The starting design is a 94-residue minibinder that lays a five-stranded sheet against a thioredoxin-like domain-containing protein from an unclassified Sphingomonas.

Target: MPDPFAGTLHRLDKGRVARSAVADDVRQVALYYGASWCGPCRAFVPELIAAYPRLRAMGTEVIFVSDDRSCAAALDYARASRMPWLLLPCDAHRRRALRALGGTALPGLVVVDRDGRQRATSWRADDDSAPRGTLRWLLDRPPGSGRPAAGAGT

Starting design: MEELEKEFPIDVEELKKVSPDFDAVKKFFKEFAKKNKNIDVEIDEDPDNPDWALFDMKKGKKILTIFAERLGPNSTSVEGVYISDKKSKKFKIN

Here is the predicted structure of the unmutated complex.
């Protein structure tokens, strides 16, 4: 899979949209699928926000992937929720690749490595998503280890 | 729209007139930034998607974000969101 995180990502900085990127120390990404119209998303987002400092310390970044058709609606939701993580911009071609990992039920949470390979998903079926289980799976994983990389021949 | 013109001195009628042409929309906001130096304007363009641009504008506590996307040779989507410490409003120019 091409690098699905190539190109510009956004982050909110005191309400303004700022350019950002997945940091070099990030080992995996949790893709949060949500939308401004989604009631259950409003209940889940505070739980994800509370977990975010631990996730980042463990080497996991979060990217919001919006199911809103309107860029304005997606941004308004991210601002109102005070999302602390990265936002996928409305760039259609990058969104299309990452949206293909999700189903139709919201909220959704998918864990991918830096190559975009799926490690976990909240979707048990297209219309049946359980993001709290995936969040628990993420939080139960050991933090990035200080173990030397294998590869004396590197 | 009248609230938008009141909070930011954007000539909405001129923007509507030029808005089918994506390059004209970009020019409109670049000229707006030069004319209104009391407004902090950031223009975000993606080299890998030349048909998309974002214009983020801040005046005090008021923030206006405009999204422009070329849909065809004479068709451009222009939408935005305004936010202040008291309210948020979404709108579409075309």
């Amino acid at each position: 899979m091409p690098d699905p995180f190539a190109g510009t990502l956004h982050r909110l900085d005191k309400g303004r949209v700022a350019r950002s990127a997945v940091a070099d120390d990030v080992r995996q990404v949790a893709l949060y699928y949500g939308a401004s119209w989604c009631g259950p998303c409003r209940a889940f987002v505070p739980e994800l926000i509370a977990a975010y400092p631990r996730l980042r310390a463990m080497g996991t970044e979060v990217i919001f992937v919006s199911d809103d058709r309107s860029c304005a609606a997606a941004l308004d939701y991210a601002r109102a929720s005070r999302m602390p993580w990265l936002l996928l911009p409305c760039d259609a071609h990058r969104r299309r690749a990452l949206r293909a990992l999700g189903g139709t039920a919201l909220p959704g949470l998918v864990v991918v490595d830096r190559d975009g390979r799926q490690r976990a998903t909240s979707w048990r079926a297209d219309d049946d998503s359980a993001p709290r289980g995936t969040l628990r799976w993420l939080l139960d994983r050991p933090p990035g280890s200080g173990r030397p990389a294998a590869g004396a021949g590197t | 729209m009248e609230e938008l013109e009141k909070e930011f001195p954007i000539d909405v009628e001129e923007l509507k007139k030029v808005s089918p042409d994506f390059d004209a929309v970009k020019k409109f906001f670049k000229e707006f930034a030069k004319k209104n130096k009391n407004i902090d304007v950031e223009i975000d363009e993606d080299p890998d998607n030349p048909d998309w641009a974002l214009f983020d504008m801040k005046k005090g506590k008021k923030i206006l974000t405009i999204f422009a996307e070329r849909l065809g040779p004479n068709s451009t989507s222009v939408e935005g969101v305004y936010i202040s410490d008291k309210k948020s409003k979404k709108f579409k120019i075309n």

The binder's first two strands meet the target's strand residues H10, R16, V17 and R19, while its other three cover the helix around target A72, L75, D76 and R79. All structures and outcomes here are predicted by computer, and none has been measured.

Problem: Binder D56 forms salt bridges with target R16 and R79, I83 rests on target R79, and K90 pairs with target D76 while touching A72 and A73. What does D56E/I83L/K90F do?

Solution: The modelled interaction gets much weaker, and no reliable pose emerges. Lengthening one acid and removing a lysine may upset the charge pairing, but the three mutations cannot be judged separately.

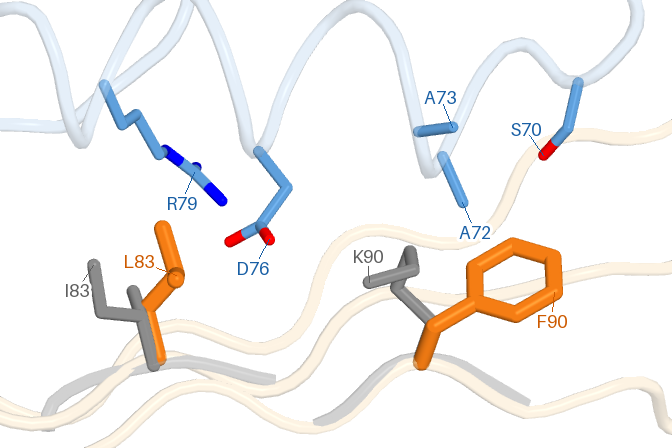
K90F and I83L overlaid on the earlier pose near target A72, D76 and R79, with old side chains gray, new ones orange and target residues blue. Dashes in these pictures mark polar contacts in a single prediction; the description keeps to bonds found in a majority of the models.

Problem: Binder D44 hydrogen-bonds to target H10 and pairs with R19, while binder I63 lies against target G15 and R16. How does D44E/I63Y fare?

Solution: It comes out far behind in the prediction, without a dependable placement. Both side chains grow, so crowding at either site is plausible.

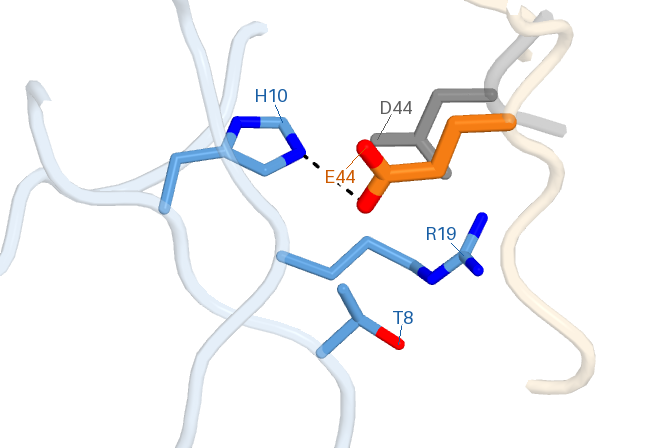
D44E beside target T8, H10 and R19.

Problem: Binder E42 only grazes target R16, which D56 and I63 both contact. What follows from E42D/D56K/I63L?

Solution: The combination is computed to be strongly unfavorable, and its pose is uncertain. D56K, which puts a positive charge between two target arginines, is the natural suspect, though it is not tested alone.

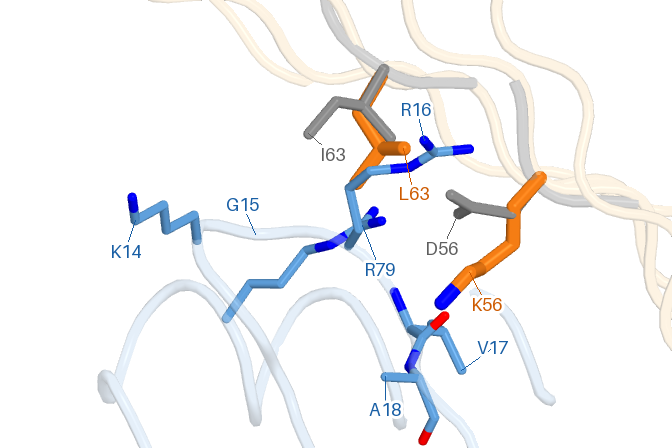
D56K and I63L overlaid on the earlier pose near target G15, R16 and R79.

Problem: Binder V81 sits on target A72, L75 and D76, and I83 on target R79. What happens with V81L/I83K?

Solution: The modelled interaction gets much stronger, and this mutant becomes the running best. L81 lies against target L75 and D76, and K83 still touches target R79. Binder W52 gains target C90 and binder E79 bonds to the backbone of target A72, although T65 loses its hydrogen bond to target R79. Leucine may fit the helix better, but the credit belongs to the pair.

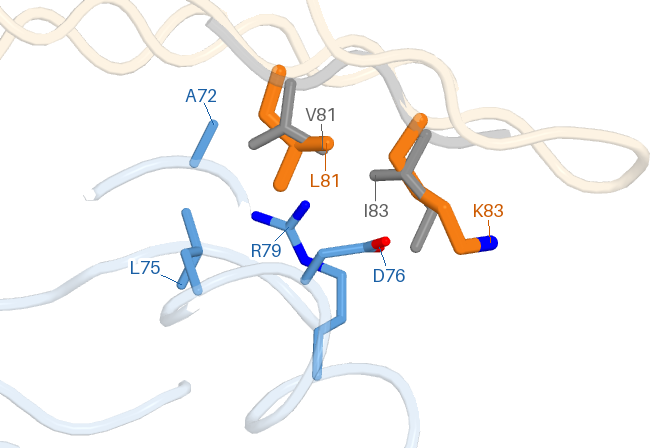
V81L and I83K against target L75, D76 and R79.

Problem: Binder F67 covers target C71, A72 and L75. What is the effect of F67Y?

Solution: It falls far behind the running best in the prediction, with no trustworthy pose. This nonpolar patch probably offers the added hydroxyl neither room nor a partner.

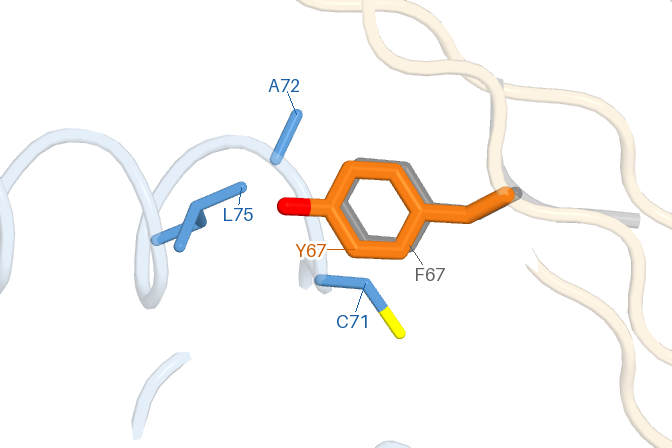
F67Y next to target C71, A72 and L75.

Problem: Binder L81 contacts target L75 and D76. How does L81M compare?

Solution: The swap is computed to be highly unfavorable, and the binder has no settled position. Methionine is also hydrophobic, so the site seems to need leucine's compact, branched shape.

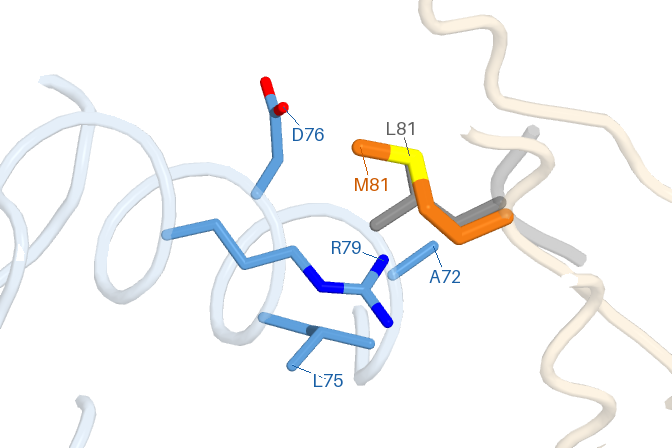
L81M near target A72, L75 and D76.

Problem: Binder L54 brushes target H10 and V17, and binder E79 hydrogen-bonds to target S70 and the backbone of C71 and A72. What does L54F/E79S bring?

Solution: A much weaker modelled interaction results, with no convincing pose. Serine is probably too short to cap the start of the target helix as glutamate does, though the bulkier F54 may also interfere.

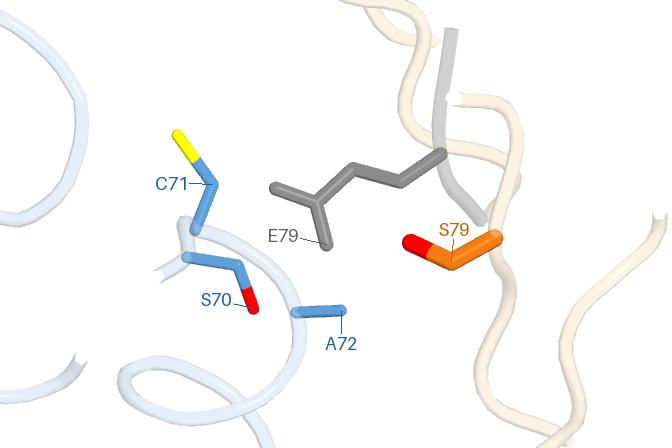
E79S by target S70, C71 and A72.

Problem: Binder E42 skims target R16 and K58 leans on it, while K90 touches target A72 and A73 and pairs with D76. Where does E42R/K58Q/K90I land?

Solution: It comes out ahead in the prediction and becomes the running best. Q58 adds a hydrogen bond to target R16, and R42 lies against that arginine despite their like charges. I90 gives up the salt bridge but stays on both alanines, which suit a nonpolar neighbor. Any of the three could drive the gain.

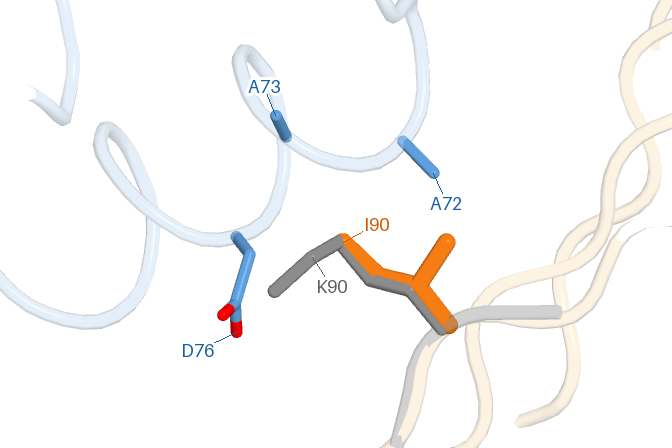
K90I facing target A72, A73 and D76.

Problem: Binder D40 and D56 each hold target R16 by a salt bridge and a backbone hydrogen bond, and binder E79 caps the target helix. What about D40N/D56S/E79Q?

Solution: The modelled interaction weakens sharply, leaving no credible pose. Three negative charges vanish from positively polarized sites, a likely cause, though their individual shares are unknown.

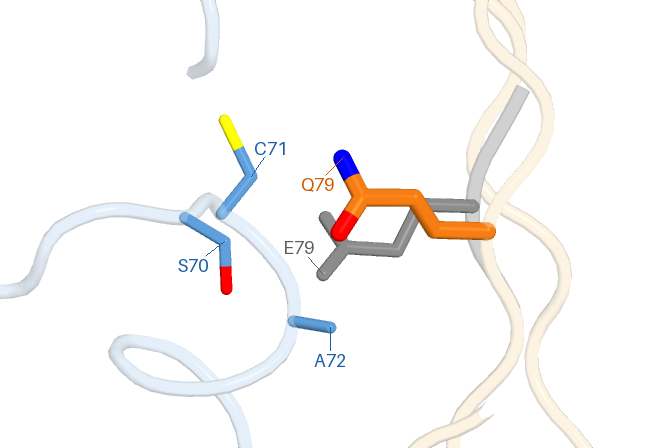
E79Q beside target S70, C71 and A72.

Problem: Binder I63 rests against target R16. What does I63Q change?

Solution: This mutation is computed to be very unfavorable. Q63 bonds to the backbone of target G15 but leaves R16, and binder K83 comes off target R79. Nonpolar support for the arginine's long stem seems worth more than the new hydrogen bond.

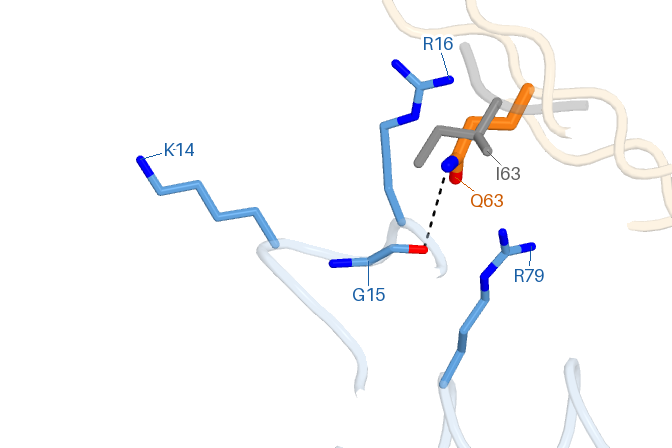
I63Q near target G15, R16 and R79.

Problem: Binder N49 hydrogen-bonds to target D91, and L81 covers target A72, L75 and D76. How does N49D/L81P do?

Solution: The prediction puts it far behind and finds no firm pose. Either mutation could be responsible: D49 would face another acid, and proline tends to disrupt a strand.

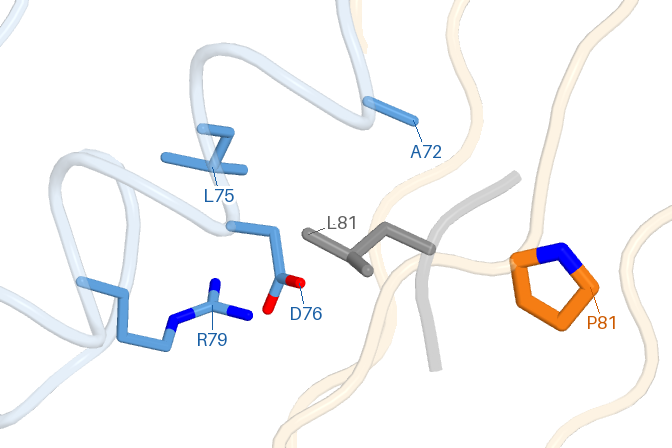
L81P overlaid on the earlier pose near target A72, L75 and D76.

Problem: Binder Q58 touches and hydrogen-bonds to target R16. What comes of Q58W?

Solution: The modelled interaction becomes far weaker. W58 lies on target G15 and R16 without that hydrogen bond, binder I63 shifts from R16 to target R79, and binder D46 loses its salt bridge with target R94. The large ring probably displaces a better arrangement around R16.

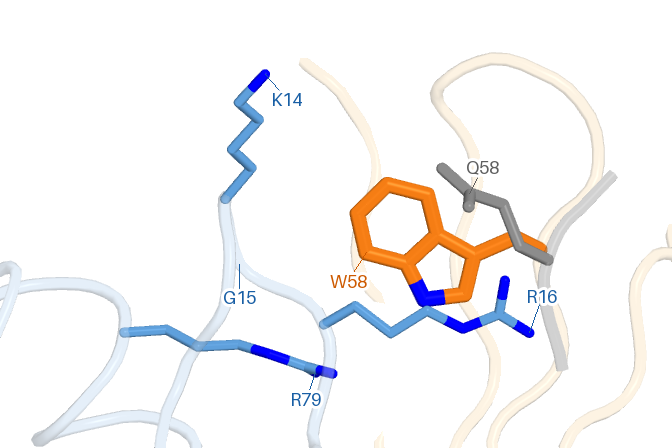
Q58W against target G15 and R16.

Problem: With Q58 bonded to target R16 and binder G80 just reaching target A72, what does Q58W/G80Y give?

Solution: It too trails by a wide margin in the prediction. Y80 hardly meets target A72, and I63 again loses target R16. The tyrosine apparently adds little to offset the tryptophan.

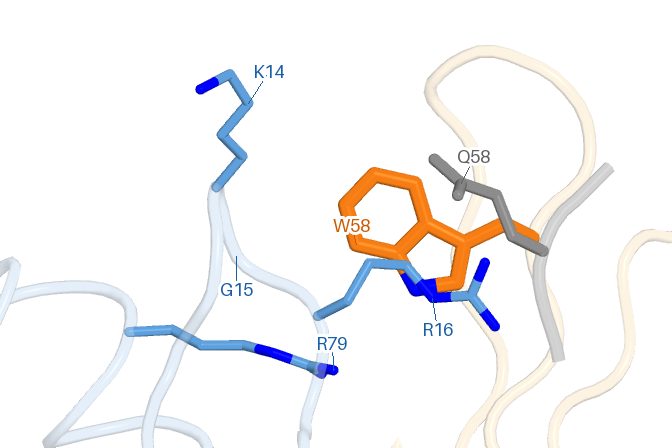
Q58W, in the double mutant, near target G15, R16 and R79.

Problem: Binder D40 pairs with target R16, D44 engages target H10 and R19, and E45 bonds to R19 through the backbone. What is the result of D40Q/D44A/E45D?

Solution: The set is computed to be strongly unfavorable. Q40 keeps hydrogen bonds to target R16 but no salt bridge, A44 merely touches target H10, and D45 takes over the pairing with R19. Binder I63 and E79 also lose contacts. Weaker anchoring of R16 may contribute, but no mutation is isolated.

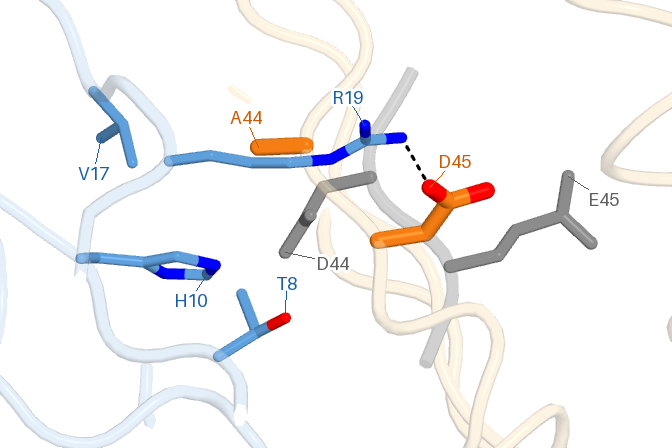
D44A and E45D near target H10, V17 and R19.

Problem: Binder I90 sits on target A72 and A73. How does I90F perform?

Solution: It comes out behind in the prediction. F90 additionally reaches target D76, while binder E79 no longer rests on target A72. The ring may be too bulky for this shallow surface.

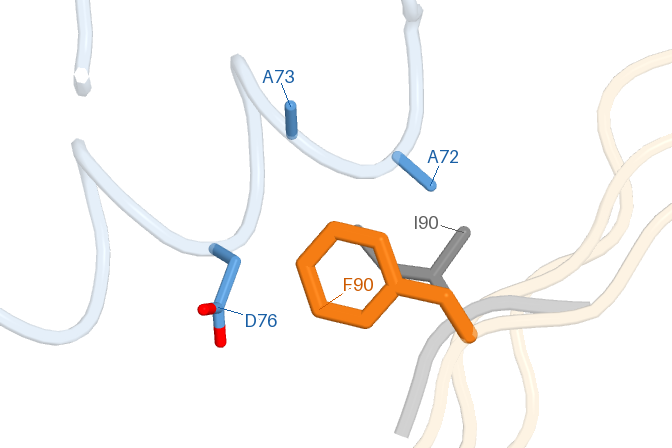
I90F over target A72, A73 and D76.

Problem: Binder D44 has a hydrogen bond to target H10 and a salt bridge with R19. What does D44N do?

Solution: The modelled interaction gets stronger, making this the running best. N44 loses both bonds but stays against target R19. Binder D46 now bonds to the backbone of target T8 and moves away from the like-charged D91, and W52 also reaches T8. A neutral residue of the same size may let the neighboring loop settle better.

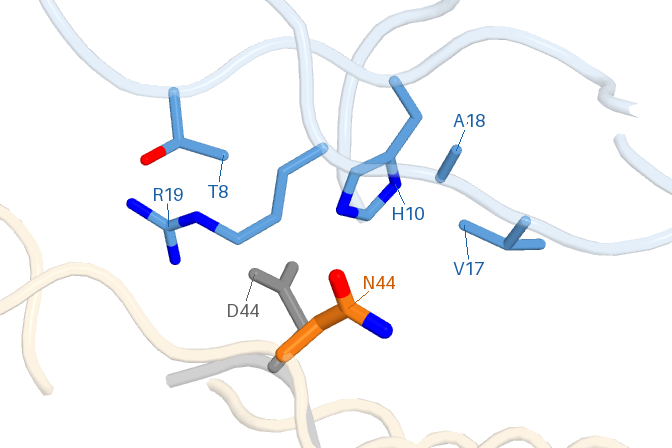
D44N beside target T8, H10 and R19.

The overall best design carries E42R/D44N/K58Q/V81L/I83K/K90I. It comes out far ahead of the start in the prediction, with a confidently modelled interface.

Final design: MEELEKEFPIDVEELKKVSPDFDAVKKFFKEFAKKNKNIDVRINEDPDNPDWALFDMQKGKKILTIFAERLGPNSTSVEGLYKSDKKSKIFKIN

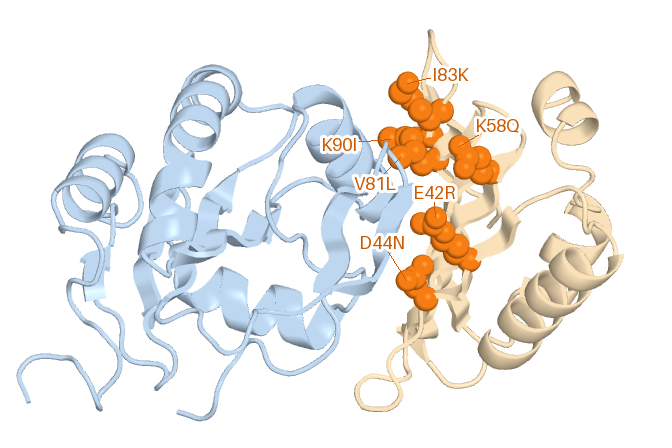
The final complex, with the target pale blue, the binder pale orange and the side chains changed from the start as orange spheres.

The predictions favor a binder that surrounds target R16 with aspartates at 40 and 56, glutamine at 58 and isoleucine at 63. On the target helix they favor closely fitted nonpolar residues, binder F67, L81 and I90, with binder E79 capping its start and K83 lying along target R79. Binder W52 spans target T8, H10 and P89 to D91, and asparagine does better than aspartate at 44, beside target R19. The support is firmest at 44, 58, 63, 67, 81 and 90, where single mutations were compared.

The predictions argue against polar groups at 63 or 67, large rings at 58 or 90, and methionine at 81. Every mutant that alters binder D40, D56 or E79 also falls far behind, although each carries other mutations too.